# Designing a minibinder against a Flavobacteriales polysaccharide biosynthesis protein

The target is a polysaccharide biosynthesis protein from Flavobacteriales, or possibly one domain of it.

Target sequence: MTKLQVRAFLYQLGSFTIFFFLGRYLAITYTGLTGIWISATSAIAATLIAPKFQAVKTKDGEKLFMKWIFIKGIREIG

Starting binder: EEEEEEEEEQLAAALLKALSLTNFVVKFFIDEAIENGKGNGKETIEIIVSIAVVTVHLQLKLNIKIQKEIKKKLNQ

Structure prediction before any mutation:
């Protein structure tokens, strides 16, 4: 994996982790879910909501792109 | 030629991402099943596996979709 691909992987892992734990907190606090359903709901929500990061090769070299459901279009970060 | 090799490499990266994220989540599924005292019966394991498969599938689908969107923009 390239340095930029590693960075994209870490960004996606980090953001997914943040949304996963946020989802677990909200599920525990505001829903009546118990056991495994807390994590299952949180995993699905985090997968859908967390921004996605990918390193893609372009004419000017490899670049890091972000797509987030709340933002129209794809943004270049690096 | 070169695009085919890059697509295979990008597909492999997308799969690695999906598996790593799912593996992280599966650890929490197992811990929660143990803490709730249901015992690790066969039915509990089947539910964990089913949810893990759904999570991997969803993550892989989204990763591929976004990769295609990026390539579409670059080709325009």
């Amino acid at each position: 994996m390239t340095k930029l691909q590693v960075r994209a992987f870490l960004y996606q892992l980090g953001s997914f982790t943040i949304f996963f734990f946020l989802g677990r907190y909200l599920a525990i606090t505001y829903t009546g879910l118990t056991g495994i359903w807390i994590s299952a709901t949180s995993a699905i929500a985090a997968t859908l909501i967390a921004p996605k990061f990918q390193a893609v090769k372009t004419k000017d070299g490899e670049k890091l792109f972000m797509k987030w459901i709340f933002i129209k279009g794809i943004r270049e970060i690096g | 030629e070169e695009e085919e090799e890059e697509e295979e490499e990008q597909l492999a990266a997308a799969l690695l991402k999906a598996l790593s994220l799912t593996n992280f989540v599966v650890k929490f599924f197992i811990d929660e099943a143990i803490e709730n005292g249901k015992g690790n019966g066969k039915e509990t394991i089947e539910i964990i596996v089913s949810i893990a498969v759904v999570t991997v599938h969803l993550q892989l689908k989204l990763n591929i979709k976004i990769q295609k969107e990026i390539k579409k923009k670059l080709n325009q």

Every structure and binding outcome described here is a computational prediction, not a measurement.

## The contacts at the target's Arg24, Ser39 and strands

The first step combines E32D in the binder's first helix with I66F in its second, and the predicted effect is positive. Asp32 keeps glutamate's salt bridge to the target's Arg24 and hydrogen bond to Ser39, while adding a bond to the Ser39 backbone and contact with Gly35. On the target's strands, Ile66 reaches only Lys52 and Lys67, whereas the broader phenylalanine also meets Phe53, Gln54, Phe65, Met66 and the loop residue Ile74. Either substitution could account for the gain, and both enter the working design.

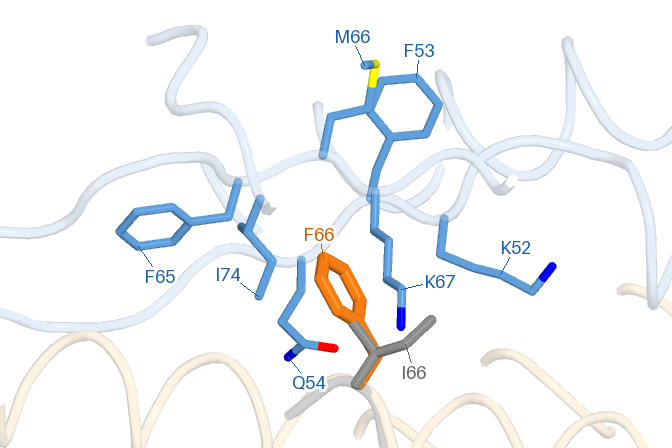
I66F, with the old side chain in gray, the new one in orange, and target residues including Lys52, Phe65 and Lys67 in blue. In every panel, a dashed line is a polar contact in that particular model; only those that persist from model to model count as bonds in the text.

D32W has a negative predicted effect. Tryptophan rests against the target's Gly35 and Ile36 but makes none of aspartate's bonds to Arg24 and Ser39. Bulk seems a poor exchange for a carboxylate here, so Asp32 stays.

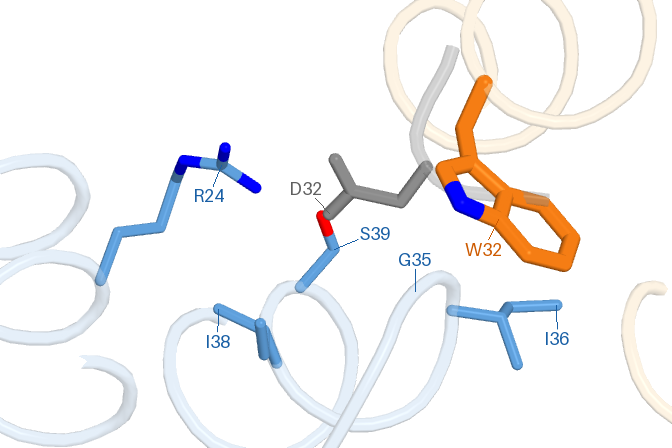
D32W beside the target's Arg24, Gly35, Ile36 and Ser39.

For N63T, in the second helix, the predicted effect is neutral. Asparagine hydrogen-bonds to the target's Gln12, while threonine only grazes Gln54. That bond appears dispensable, although the working design retains Asn63.

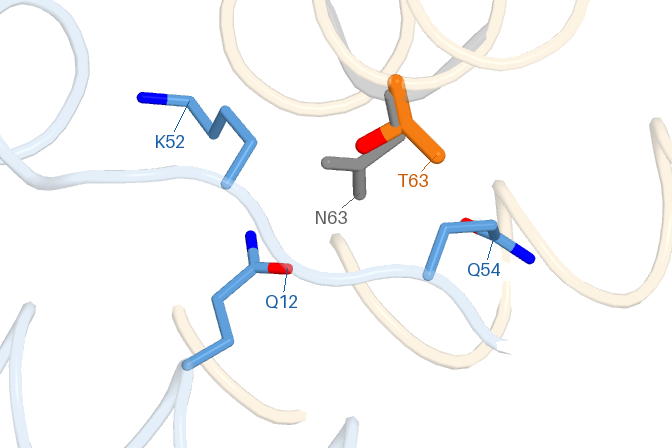
N63T with the target's Gln12, Lys52 and Gln54.

Pairing F29E with A33I in the first helix gives a negative predicted effect, and neither is kept. Glu29 gains a hydrogen bond to the target's Ser39 but lacks phenylalanine's contacts with Ala40 and Ala43, and Ile33 finds no lasting partner. The binder's Asp32 also loses its salt bridge and hydrogen bonds, perhaps because a second carboxylate one turn away repels it and competes for the same serine.

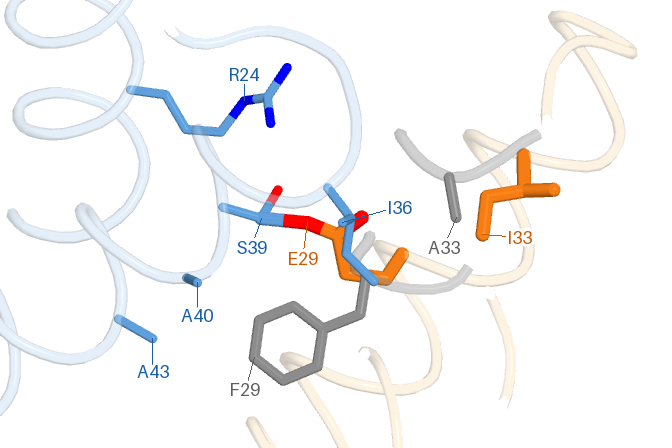
F29E and A33I near the target's Arg24, Ile36, Ser39 and Ala40.

Near the start of the first helix, Q10N is neutral in its predicted effect and is not adopted. Glutamine only brushes the target's Ala55 and Val56, so little seems to be lost when the shorter asparagine falls out of reach.

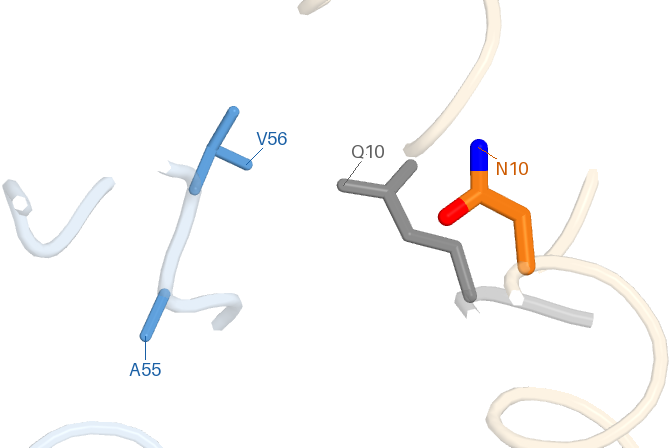
Q10N beside the target's Ala55 and Val56.

The next step makes D32E, F66L and L74Q together, with a negative predicted effect. Glu32 gives up the contacts with the target's Gly35 and Ser39 backbone, and Leu66 covers only the target's Lys52, Lys67 and Ile74. Gln74, near the end of the second helix, still touches the target's Thr58 and adds a bond to the Lys57 backbone. The cost cannot be assigned to any one substitution, and all three are dropped.

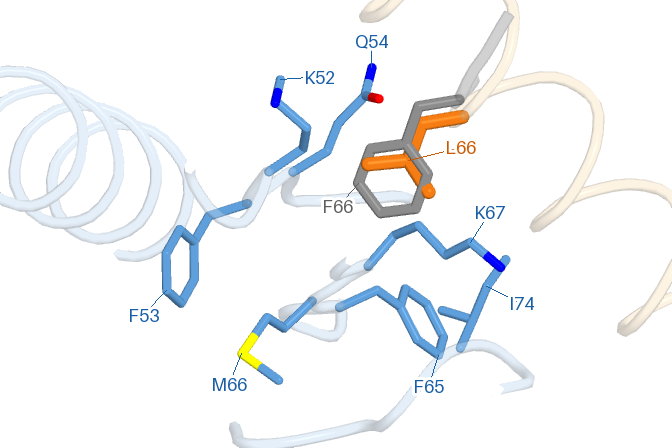
F66L against target residues including Lys52, Phe65, Lys67 and Ile74.

With D32T alone, the predicted effect is negative. Threonine keeps contact with the target's Gly35 but bonds to neither Arg24 nor Ser39. Both a small and a large uncharged replacement have now done worse, which suggests that these polar interactions are what make Asp32 worth keeping.

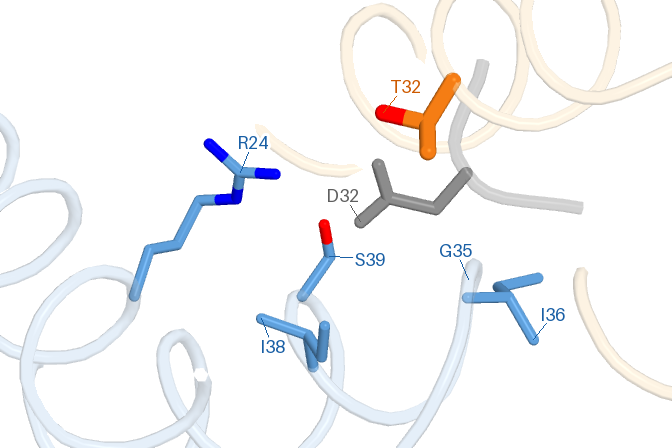
D32T with the target's Arg24, Gly35 and Ser39.

## The target's nonpolar helical face and the neighboring strands

F29M has a positive predicted effect and joins the working design. Methionine lies against the target's Ile36 and Ala40, without phenylalanine's additional contacts to Ser39 and Ala43, so the contacts do not explain the gain. A flexible nonpolar chain may simply fit more comfortably than a rigid ring, while avoiding the charge that glutamate brings.

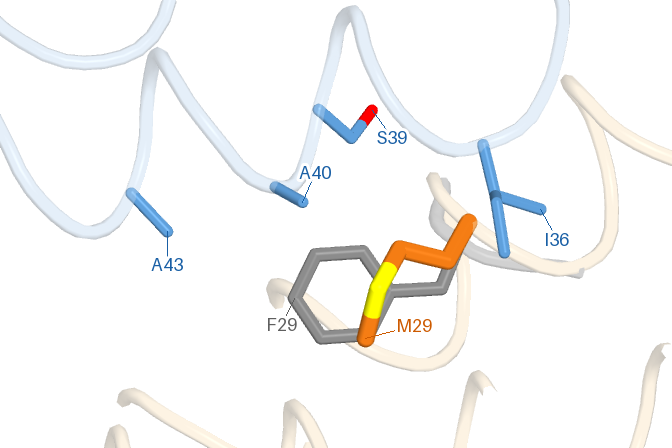
F29M facing the target's Ile36, Ser39, Ala40 and Ala43.

When F28I in the first helix accompanies F66L, the predicted effect is neutral. Ile28 keeps the target's Phe20 as a partner and trades Phe21 for Arg24, while Leu66 again covers less of the strands. Leucine is thus tolerated at binder position 66 in this combination, a reason not to blame it alone for the earlier triple substitution. Both phenylalanines remain in the working design.

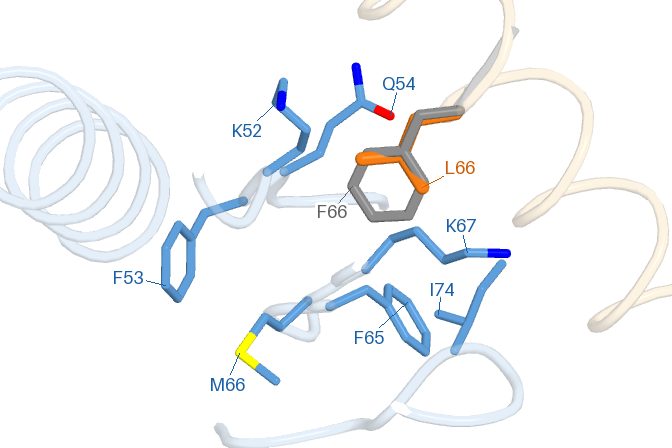
F66L among target residues including Lys52, Gln54, Lys67 and Ile74.

Together, V25N, A33V and F66Y have a strongly negative predicted effect and are discarded. Val25, in the first helix, nestles against the target's Phe16, Phe20 and Ala43, of which asparagine retains only Ala43. Val33 meets the target's Ile36, and Tyr66 keeps most of the ring's contacts while bonding to the target backbone at Phe65, Met66 and Lys67. A polar amide facing an aromatic patch is a plausible cause, but this step does not isolate it.

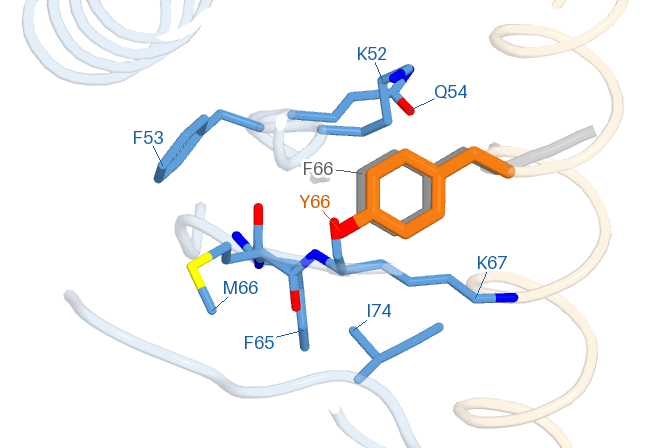
F66Y beside target residues including Phe65, Met66 and Lys67.

The predicted effect of V54T with L74K, both in the second helix, is negative, and neither is retained. Binder position 54 has no stable contact before or after. Lys74 exchanges leucine's packing against the target's Thr58 for a bond to the Lys57 backbone, and the binder's Ile70 parts from the target's Ile74. The new bond may not repay the lost packing, though threonine could also affect the binder's own fold.

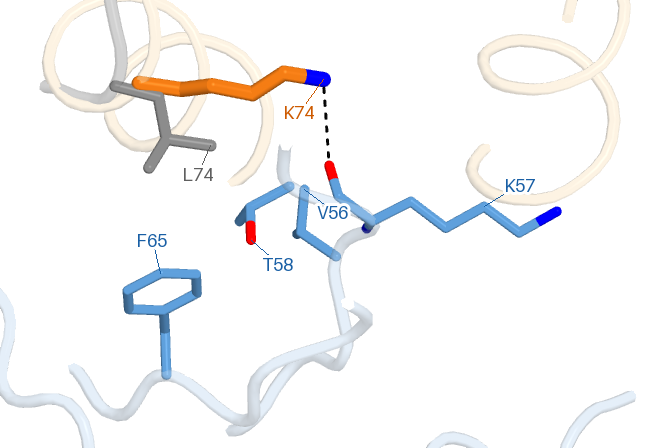
L74K near the target's Val56, Lys57, Thr58 and Phe65.

## Around the target's first helix and Gln54

L21P places a proline within the binder's first helix, and its predicted effect is positive. Like leucine, it touches the target's Leu13 and Phe16. Elsewhere, the binder's Leu16 gains contact with the target's Phe9, and the binder's Lys17 and Gln67 form hydrogen bonds to the target's Gln54, with Lys17 releasing the target's Gln12. Proline usually disrupts helices, but here a small bend may reseat its neighbors. Pro21 is carried forward.

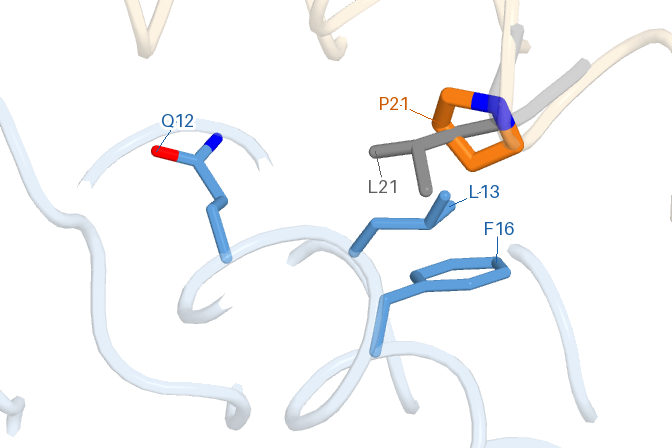
L21P with the target's Gln12, Leu13 and Phe16.

Combining I70M and L74A in the second helix produces a negative predicted effect. Met70 keeps isoleucine's contacts with the target's Val56, Phe65 and Ile74 but loses Gln54, and Ala74 falls short of the target's Thr58. The two newly formed hydrogen bonds to Gln54 also disappear. Either substitution could be responsible, and the binder keeps Ile70 and Leu74.

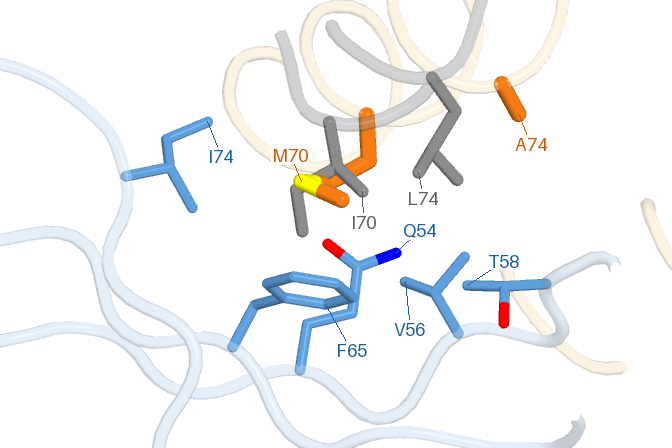
I70M and L74A beside the target's Gln54, Val56, Thr58, Phe65 and Ile74.

A13L, in the first helix, is predicted to have a neutral effect and is set aside. Alanine hardly reaches the target, whereas leucine meets its Met1 and Gln5. The bonds from the binder's Lys17 and Gln67 to the target's Gln54 are lost, however, so gains and losses may cancel.

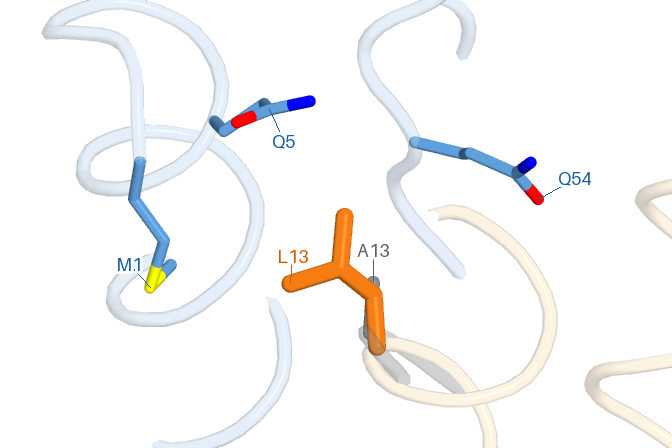
A13L near the target's Met1, Gln5 and Gln54.

One turn along, L16A also has a neutral predicted effect. Leucine leans on the target's Met1 and Phe9, while alanine only skims Phe9. This packing seems to contribute little, though Leu16 stays.

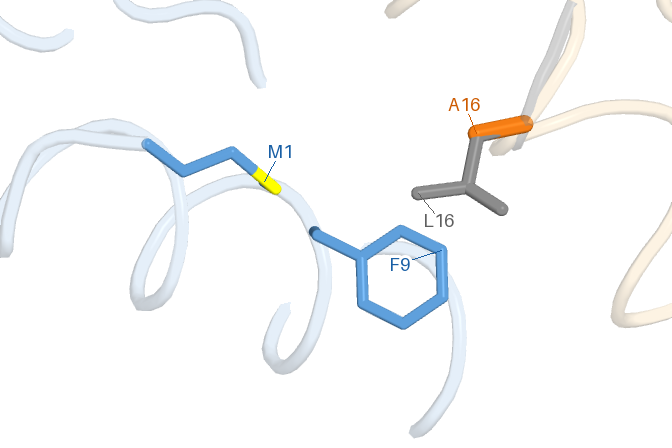
L16A with the target's Met1 and Phe9.

For Q10L, S20A and V54I together, the predicted effect is positive, and all three enter the working design. Gln10, which by now hydrogen-bonds to the target's Gln54 and Ala55 backbone, gives way to a leucine resting against Gln54. Ala20 touches the target's Phe9 as serine does, and Ile54 just reaches the target's Ile44. Greater nonpolar character, or alanine's preference for helices, might help, but the contributions cannot be separated.

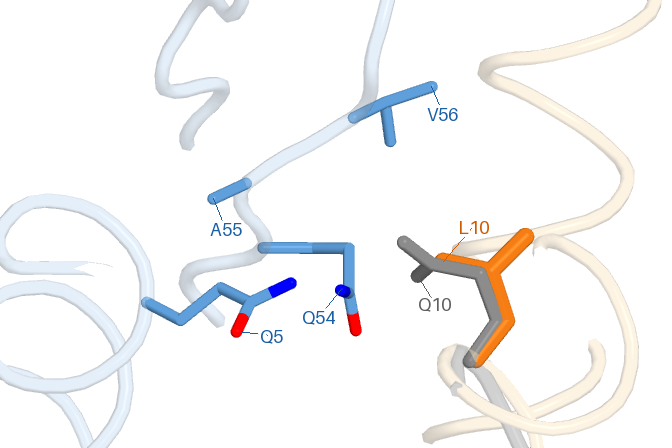
Q10L beside the target's Gln5, Gln54, Ala55 and Val56.

## The patch around the target's Phe65 and Ile74

K73W, near the end of the second helix, has a neutral predicted effect and is not kept. Lysine already lies against the target's Ile74, and tryptophan adds Phe65. More contact at this edge brings no evident benefit.

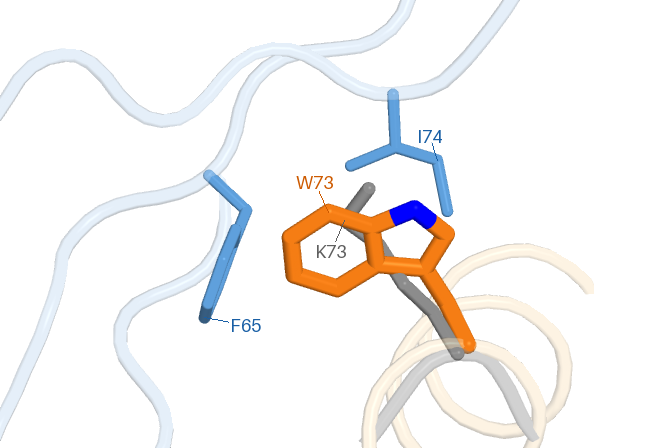
K73W with the target's Phe65 and Ile74.

When E9A is paired with F66E, the predicted effect is strongly negative, and both are rejected. Ala9, in the first helix, cannot make glutamate's salt bridge to the target's Lys57. Glu66 touches only the target's Lys52 and Lys67, forming a salt bridge with neither, and the binder's Lys17 and Gln67 lose their bonds to the target's Gln54. Despite its lysines, this patch probably prefers a nonpolar partner, although the lost salt bridge may share the blame.

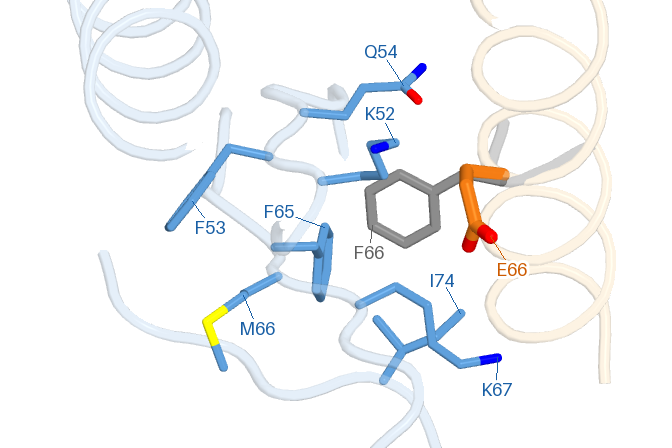
F66E against target residues including Lys52, Phe65, Lys67 and Ile74.

## The interface as a whole

The best design carries Q10L, S20A, L21P, F29M, E32D, V54I and I66F. It is predicted to be far better than the starting binder, and its interface is modelled with confidence.

Final binder: EEEEEEEEELLAAALLKALAPTNFVVKFMIDDAIENGKGNGKETIEIIVSIAVITVHLQLKLNIKFQKEIKKKLNQ

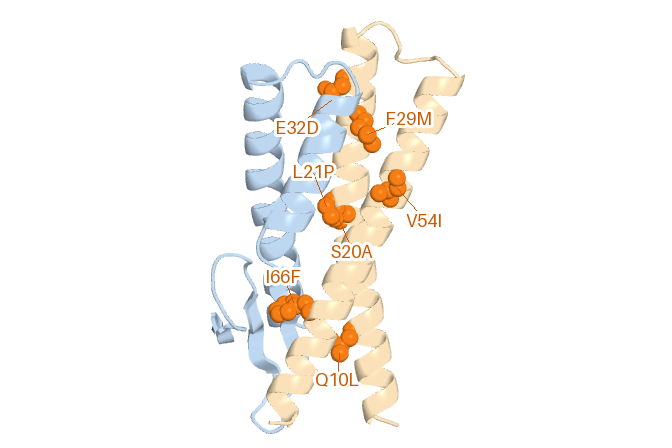
The final complex, with the target in pale blue, the binder in pale orange, and side chains that differ from the start as orange spheres.

Along the target's helices, the predictions favor a nonpolar binder face with a well-placed acid at one end. Aspartate at binder position 32, engaging the target's Arg24 and Ser39, has the clearest support. Single substitutions also favor methionine at 29, against the target's Ile36 and Ala40, and proline at 21, though the latter may be specific to this scaffold. The binder's Phe24, Val25 and Phe28 cover the target's Phe16, Phe20 and Phe21. Its Ile51, Leu58, Gln59 and Leu62 extend the interface, but their importance is untested.

On the target's strands, the predictions favor a large nonpolar side chain at binder position 66, with phenylalanine covering the patch broadly and leucine tolerated in one combination. They also favor keeping the binder's Ile70 and Leu74, though the evidence at all three positions comes from combined substitutions.

The predictions argue against removing the charge at binder position 32 and, less certainly, against an acid at 29 or 66 or a polar residue at 25. Extra bulk at 13 or 73 adds contacts without improving predicted binding.